The target is a bacterial protein-L-isoaspartate O-methyltransferase.

Target sequence: MRDSFVHKGKRRHLVNYLISKGISDQNVLQAINKVPRHLFLESIFEDYAYEDRAFPIAAHQTISHPSTVAEQTQLLNIKEQEKVLEIGTGSGYQTAVLIEMKAFVYTIERQKDLYDFSERKLREIGLRPKFQSFGDGFAGLPTFAPFDKILVTCGAAVLPVELLKQLKVGGLMVIPLGTGDEQILTRFRKVSDTSFEKEEFGLYKFVPMLNNTNK

Starting minibinder: SDEEEDRRLRRKFLHIDEARNHAIVTVYNRHGRLVEVTVIDKDGNERTARSTDPGFAAKVQRLLAQ

Predicted complex (target, then binder):
């Protein structure tokens, strides 16, 4: 696993850029500075890994802009040792950021190729989530519920009632909601077993939640 | 603008009614007055009543009666 002086320098520049864009959570910034993002990309993209842009990955999916990762993670207000459910493991980059924040991370990926890739990549860099599942993200992980925080990393057209039920009272969920080309980045705070305060943070473009058949 | 700031100060609440298989979003202005109600059915279809609509209270009652 190669994490050179040049990579670390570019990553420090990325962190400074994120600060300039309004990221202020020190735990998020420190985690992004520790995670070797370039190892989660195809090698052809390595020189561009620390630019604020998205890249294609397997299964017609995308590794998100670093700024999107930072913003979503900051909105969750994650504290050490909190139980965090991630829907859409993807490349494993967001998962690695959550682990470096010292959360107990539970993650689900529905695409077999991405599940295998992220499991191997995380293991290779010495990071291990509390639980990694190959399965349908809409179902959550009821066996491990409730969670302090839930992060959905792909666009959702339908309100994920099962995920909301798996959130602790006082807990937060961040999710891009919408049916169009762009989604509204939304945060729910659970106020009781059946009610939530809803906040919206603007329009973003996320990969839709998949109905992909692996073809 | 004052309108944009007012929208930013609105508070929104989601209420899940599993027995009726729908969700309700209520929107309150900064003064605590109800200004929107949206019912989201099991298929994700949304129907909204706004306080600017004629007969707002009656529209809300019809939405909740579904």
């Amino acid at each position: 696993m190669r994490d050179s002086f040049v990579h670390k320098g570019k990553r420090r520049h990325l962190v400074n850029y994120l600060i300039s864009k309004g990221i202020s959570d020190q735990n998020v910034l420190q985690a992004i500075n520790k995670v070797p993002r370039h190892l989660f990309l195809e090698s052809i993209f390595e020189d561009y890994a620390y630019e604020d842009r998205a890249f294609p990955i397997a299964a017609h999916q995308t590794i998100s802009h670093p700024s999107t990762v930072a913003e979503q993670t900051q909105l969750l207000n994650i504290k050490e040792q909190e139980k965090v459910l991630e829907i859409g493991t993807g490349s494993g980059y967001q998962t690695a950021v959550l682990i470096e924040m010292k959360a107990f991370v539970y993650t689900i990926e529905r695409q077999k190729d991405l599940y295998d890739f992220s499991e191997r990549k995380l293991r290779e860099i010495g990071l291990r989530p509390k639980f990694q599942s190959f399965g349908d993200g809409f179902a959550g992980l009821p066996t491990f519920a409730p969670f302090d925080k839930i992060l959905v990393t792909c666009g959702a057209a339908v309100l994920p009632v099962e995920l909301l039920k798996q959130l602790k009272v006082g807990g937060l969920m961040v999710i891009p909601l919408g049916t169009g080309d762009e989604q509204i980045l939304t945060r729910f705070r659970k106020v009781s077993d059946t009610s939530f305060e809803k906040e919206e943070f603007g329009l973003y473009k996320f990969v839709p939640m998949l109905n992909n058949t692996n073809k | 603008s004052d309108e944009e700031e007012d929208r930013r100060l609105r508070r929104k609440f989601l209420h899940i009614d599993e027995a009726r298989n729908h969700a309700i979003v209520t929107v309150y202005n900064r003064h605590g007055r109800l200004v929107e109600v949206t019912v989201i059915d099991k298929d994700g279809n949304e129907r909204t009543a706004r306080s600017t609509d004629p007969g707002f209270a009656a529209k809300v009652q019809r939405l909740l009666a579904q």

All structures and binding changes here are computed predictions, not measurements.

When you put Leu9Asn into the binder, predicted affinity for the target holds about level. Position 9 lies in the binder's first helix, where neither leucine nor the more polar asparagine makes lasting contact with the target. The starting design remains the baseline.

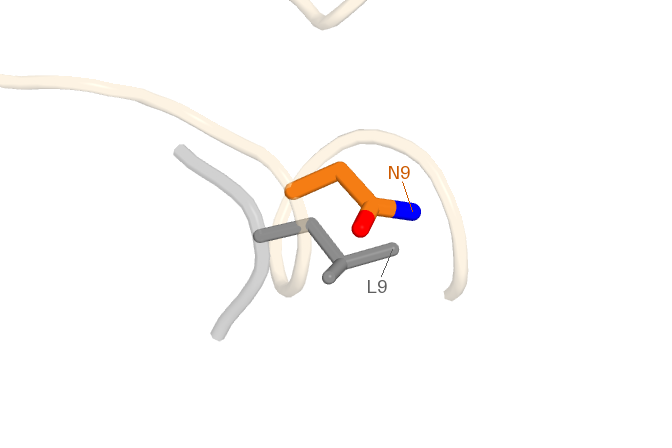
Leu9Asn, with the old side chain in gray and the new in orange; target residues, blue in close-ups, are too distant to appear here. Here and below, any dashes link polar atoms that lie close in one sampled model; some don't hold up in repeat predictions, and the text doesn't count them.

The variant pairing Phe13Ser with Ala23Ile is predicted to underperform the baseline by a wide margin. Phe13, on the binder's first strand, rests against target Glu197, while Ala23, on the second, only grazes target Leu159. With both mutations, the binder cannot be placed reliably on the target. Losing the aromatic ring is a plausible cause, but this variant cannot separate that from the added bulk at position 23.

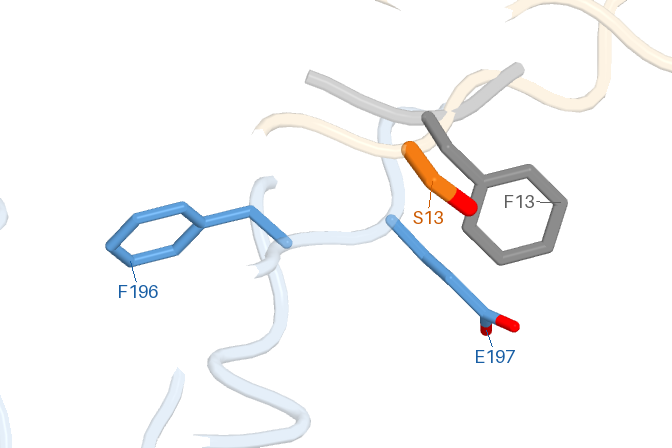
Binder mutation Phe13Ser, with target Phe196 and Glu197.

Judged against the baseline, the variant with Phe13Lys and Ile16Met has a far looser predicted hold on the target. Ile16, also on the binder's first strand, nestles against target Val161, Leu164 and Phe196 and forms a backbone hydrogen bond with target Thr194. The mutations replace a ring and a branched side chain, both well suited to strands, with long, flexible ones. No dependable binding arrangement emerges, and either change could be responsible.

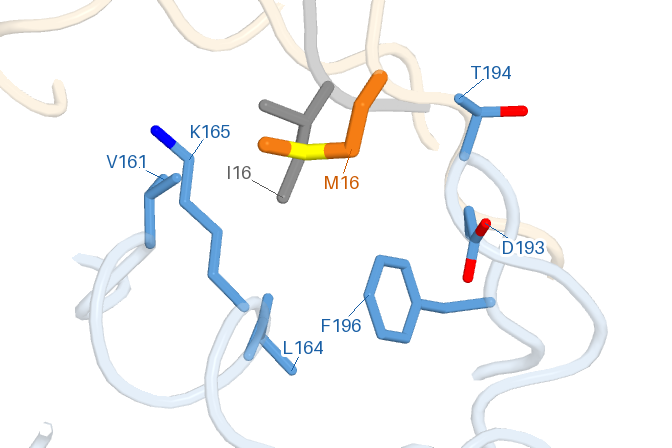
Binder mutation Ile16Met, with target residues including Val161, Leu164, Thr194 and Phe196.

In the prediction, Leu14Arg renders the binder much less sticky toward the target. Leu14 sits on the binder's first strand, its backbone hydrogen-bonded to target Phe196 and its side chain set against target Leu159, Phe188 and Phe196. Arginine would bring a charge into this hydrophobic patch, which probably explains why the model finds no convincing complex.

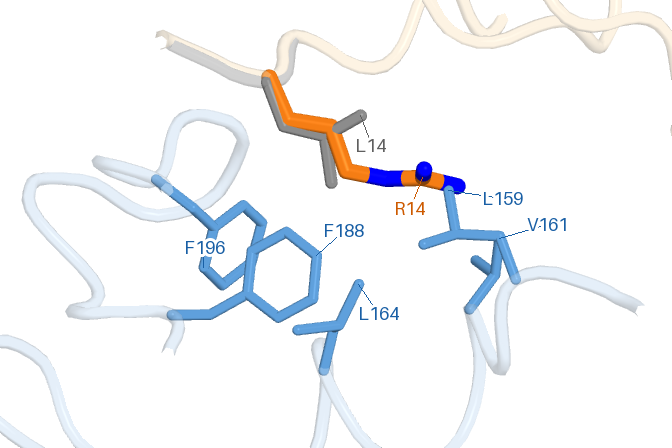
Leu14Arg laid onto the baseline's pose, with target Leu159, Val161, Leu164, Phe188 and Phe196.

By the model's reckoning, the Ala23Leu variant is a stronger binder than the baseline. Where alanine only brushes target Leu159, leucine reaches from the second strand to meet target Val161. Elsewhere, binder Ile16 loses contact with target Leu164, and binder Glu18 stops packing against target Lys165 while keeping their salt bridge. The extra hydrophobic coverage seems to outweigh those losses, and Ala23Leu joins the baseline.

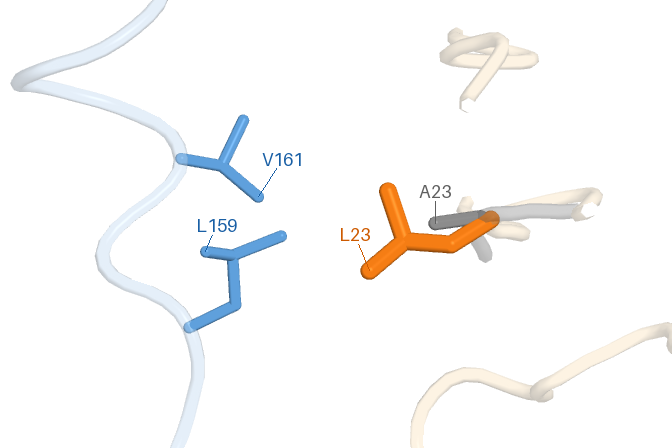
Binder mutation Ala23Leu, with target Leu159 and Val161.

What is modeled next is Ala19Glu, and it appears to leave binding essentially unaffected. This binder loop position has no steady partner on the target before or after, so the new negative charge presumably has little to act on. The mutation is not kept.

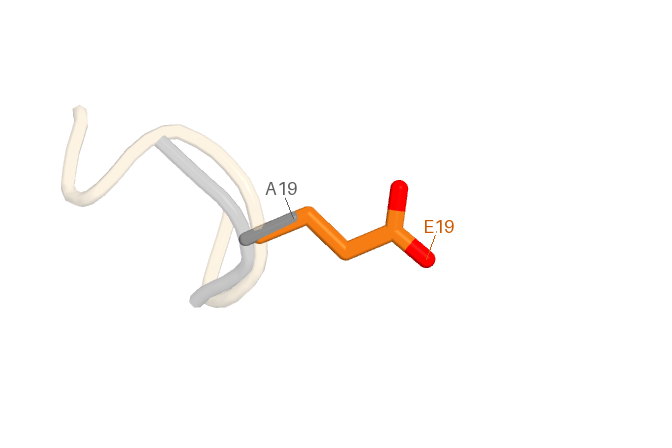
Binder mutation Ala19Glu, with no target residue near enough to draw.

When you put His15Lys and Ile16Gln into the binder, predicted affinity falls sharply. In the baseline, first-strand His15 leans on target Thr194 and hydrogen-bonds to its backbone, while binder Ile16 pairs with that backbone and touches target Val161 and Phe196. The variant sits differently on the target, and neither new residue keeps a stable contact. Polar glutamine is likely a poor match for the hydrophobic surface that isoleucine covers, though the lysine may contribute too.

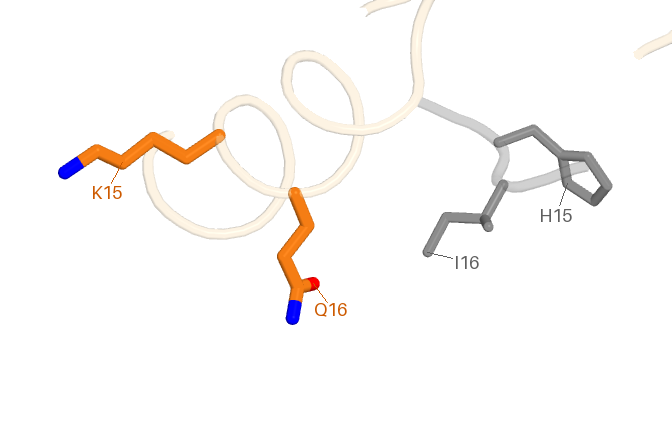
Ile16Gln and His15Lys, with the old binder laid onto the new pose and no target residue near enough to draw.

Phe13His, on its own, is computed to fall far short of the baseline. The binder's phenylalanine lies against target Glu197, and with histidine there the model settles on no trustworthy complex. Histidine keeps a flat ring but is smaller and more polar. This suggests that phenylalanine's size or hydrophobicity matters, whether for the contact itself or for supporting the binder's strand.

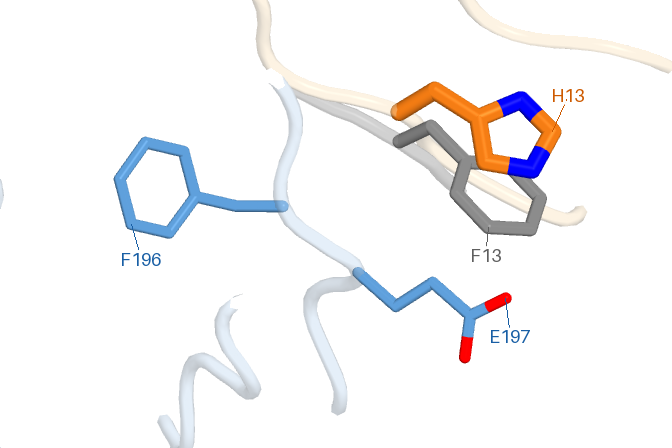
Binder mutation Phe13His, with target Phe196 and Glu197.

Set against the baseline, the variant with Lys12Tyr and Phe13Met has a much looser modeled grip. Lys12, on the binder's first strand, makes a backbone hydrogen bond with target Lys198 and a salt bridge with target Glu200. Tyrosine cannot supply that charge, and methionine, though hydrophobic, lacks the ring that meets target Glu197. The variant has no reliable placement, and the harm cannot be assigned to either mutation alone.

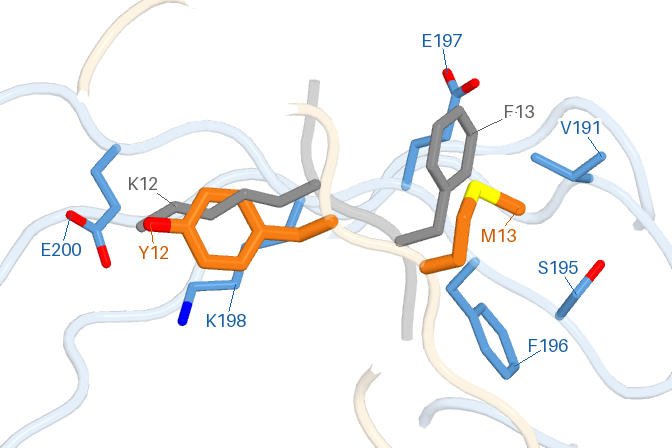
Binder mutations Lys12Tyr and Phe13Met, with target residues including Glu197, Lys198 and Glu200.

Together, Lys12Arg and Val25Leu render the binder stickier toward the target in the model. Binder Arg12 keeps the backbone hydrogen bond to target Lys198 and also lies against that residue, while the salt bridge to target Glu200 disappears. Position 25, on the binder's second strand, has no persistent target contact with either side chain. The gain could come from arginine's packing or from an effect of leucine within the binder, and both mutations are carried forward.

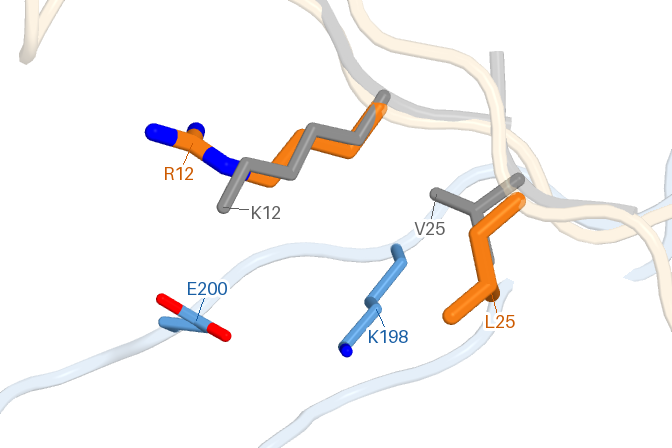
Binder mutations Lys12Arg and Val25Leu, with target Lys198 and Glu200.

By the model's estimate, the variant with Arg11Val and Phe13Val is a far weaker binder than the baseline. Both original first-strand residues engage target Glu197, Arg11 through a salt bridge and Phe13 through packing. Valine suits strands, and at position 11 it removes a positive charge close to target Arg189, yet no credible complex results. Those advantages apparently cannot replace what the original side chains provide.

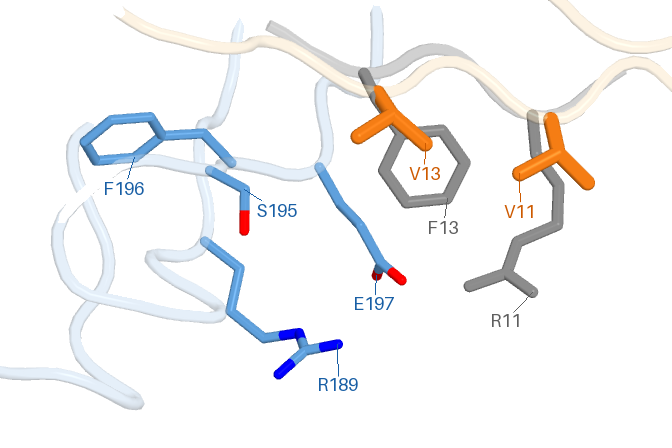
Binder mutations Phe13Val and Arg11Val, with target Arg189, Ser195, Phe196 and Glu197.

Modeled here are Arg11Leu and Glu18Asp, and they appear to impair binding severely. In the baseline, salt bridges flank the paired strand, from binder Arg11 to target Glu197 and from binder loop residue Glu18 to target Lys165. Leucine has no charge to offer, and aspartate keeps its charge but has less reach. Disrupting either link might explain why the binder's position becomes uncertain.

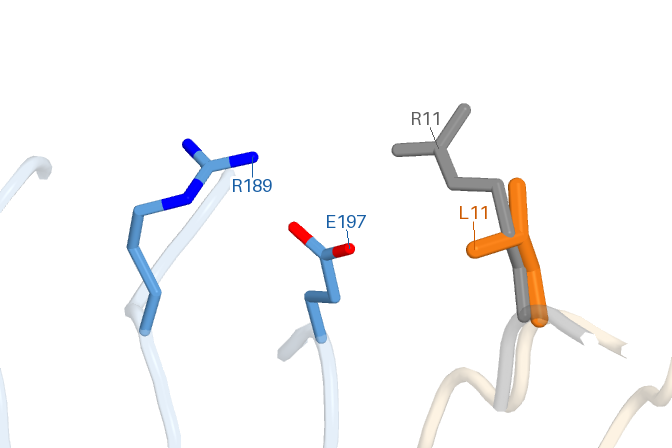
Binder mutation Arg11Leu, with target Arg189 and Glu197.

When you put Arg10Gln and His22Arg into the binder, predicted affinity rises. Neither position 10, in a loop, nor position 22, on the second strand, touches the target consistently before or after. A hydrogen bond appears elsewhere, between binder His15 and target Ser195, but the contacts do not show how the mutations bring about the gain. Both enter the baseline.

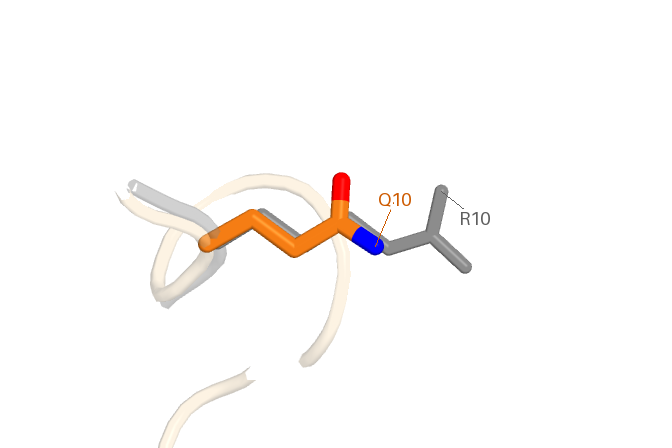
Binder mutation Arg10Gln, with no target residue near enough to draw.

The combination of Arg12Lys and Leu14Gln is predicted to underperform the baseline heavily. Binder Arg12 bonds to target Lys198 through its backbone, as lysine also does in the starting design. Suspicion therefore falls on Gln14, which would put a polar amide against target Leu159, Phe188 and Phe196. As with Leu14Arg, the model cannot dock the variant with any assurance.

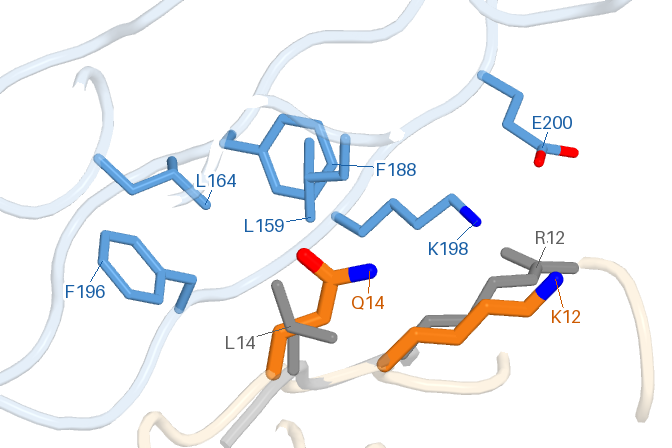
Binder mutations Leu14Gln and Arg12Lys, with target residues including Leu159, Phe188, Phe196 and Lys198.

Judged against the baseline, the variant with Arg12Lys and His15Asp has a predicted hold that is neither clearly firmer nor looser. Binder Lys12 keeps the backbone bond to target Lys198 and regains the salt bridge with target Glu200. Binder Asp15 preserves the hydrogen bond to target Ser195 and also presses against it. The added contacts bring no evident net benefit, and neither mutation is kept.

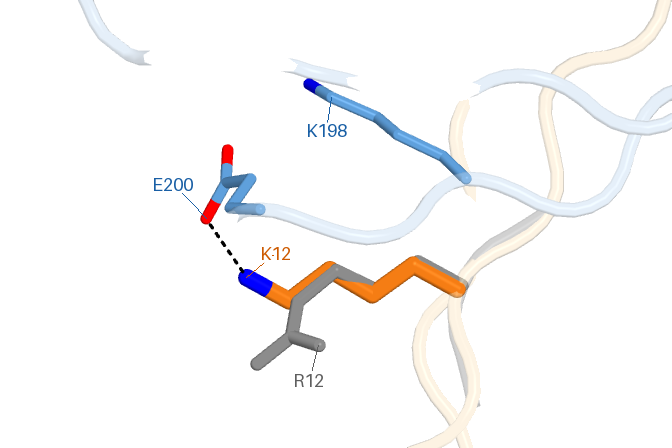
Binder mutation Arg12Lys, with target Lys198 and Glu200.

The best design overall carries Arg10Gln, Lys12Arg, His22Arg, Ala23Leu and Val25Leu. It is predicted to bind far better than the starting design, and its interface is modeled with confidence.

Final sequence: SDEEEDRRLQRRFLHIDEARNRLILTVYNRHGRLVEVTVIDKDGNERTARSTDPGFAAKVQRLLAQ

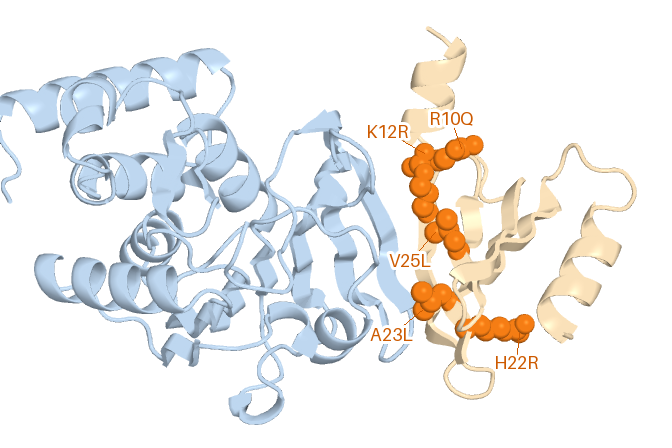
The final complex, with the target in pale blue, the binder in pale orange and side chains that differ from the start as orange spheres.

The predictions favor a binder strand that pairs with the target's backbone, with binder positions 12, 14 and 16 hydrogen-bonded to target Lys198, Phe196 and Thr194, respectively. Hydrophobic side chains complete that pairing: binder Leu14 against target Leu159, Phe188 and Phe196, and binder Ile16 against target Val161 and Phe196. Leucine at binder position 23 adds coverage of target Val161, the only gain traced to a single mutation. Binder position 13 favors phenylalanine against target Glu197, and even histidine is a poor substitute.

Around this core, the model favors keeping the salt bridges from binder Arg11 to target Glu197 and from binder Glu18 to target Lys165, although neither is tested alone. There is some latitude at binder position 12, which accepts arginine or lysine, and at 15, where histidine or aspartate can hydrogen-bond to target Ser195. The predictions argue most clearly against putting a charged or polar side chain at binder position 14 or replacing Phe13. On the less direct evidence of paired mutations, they also argue against giving up Ile16 or Arg11.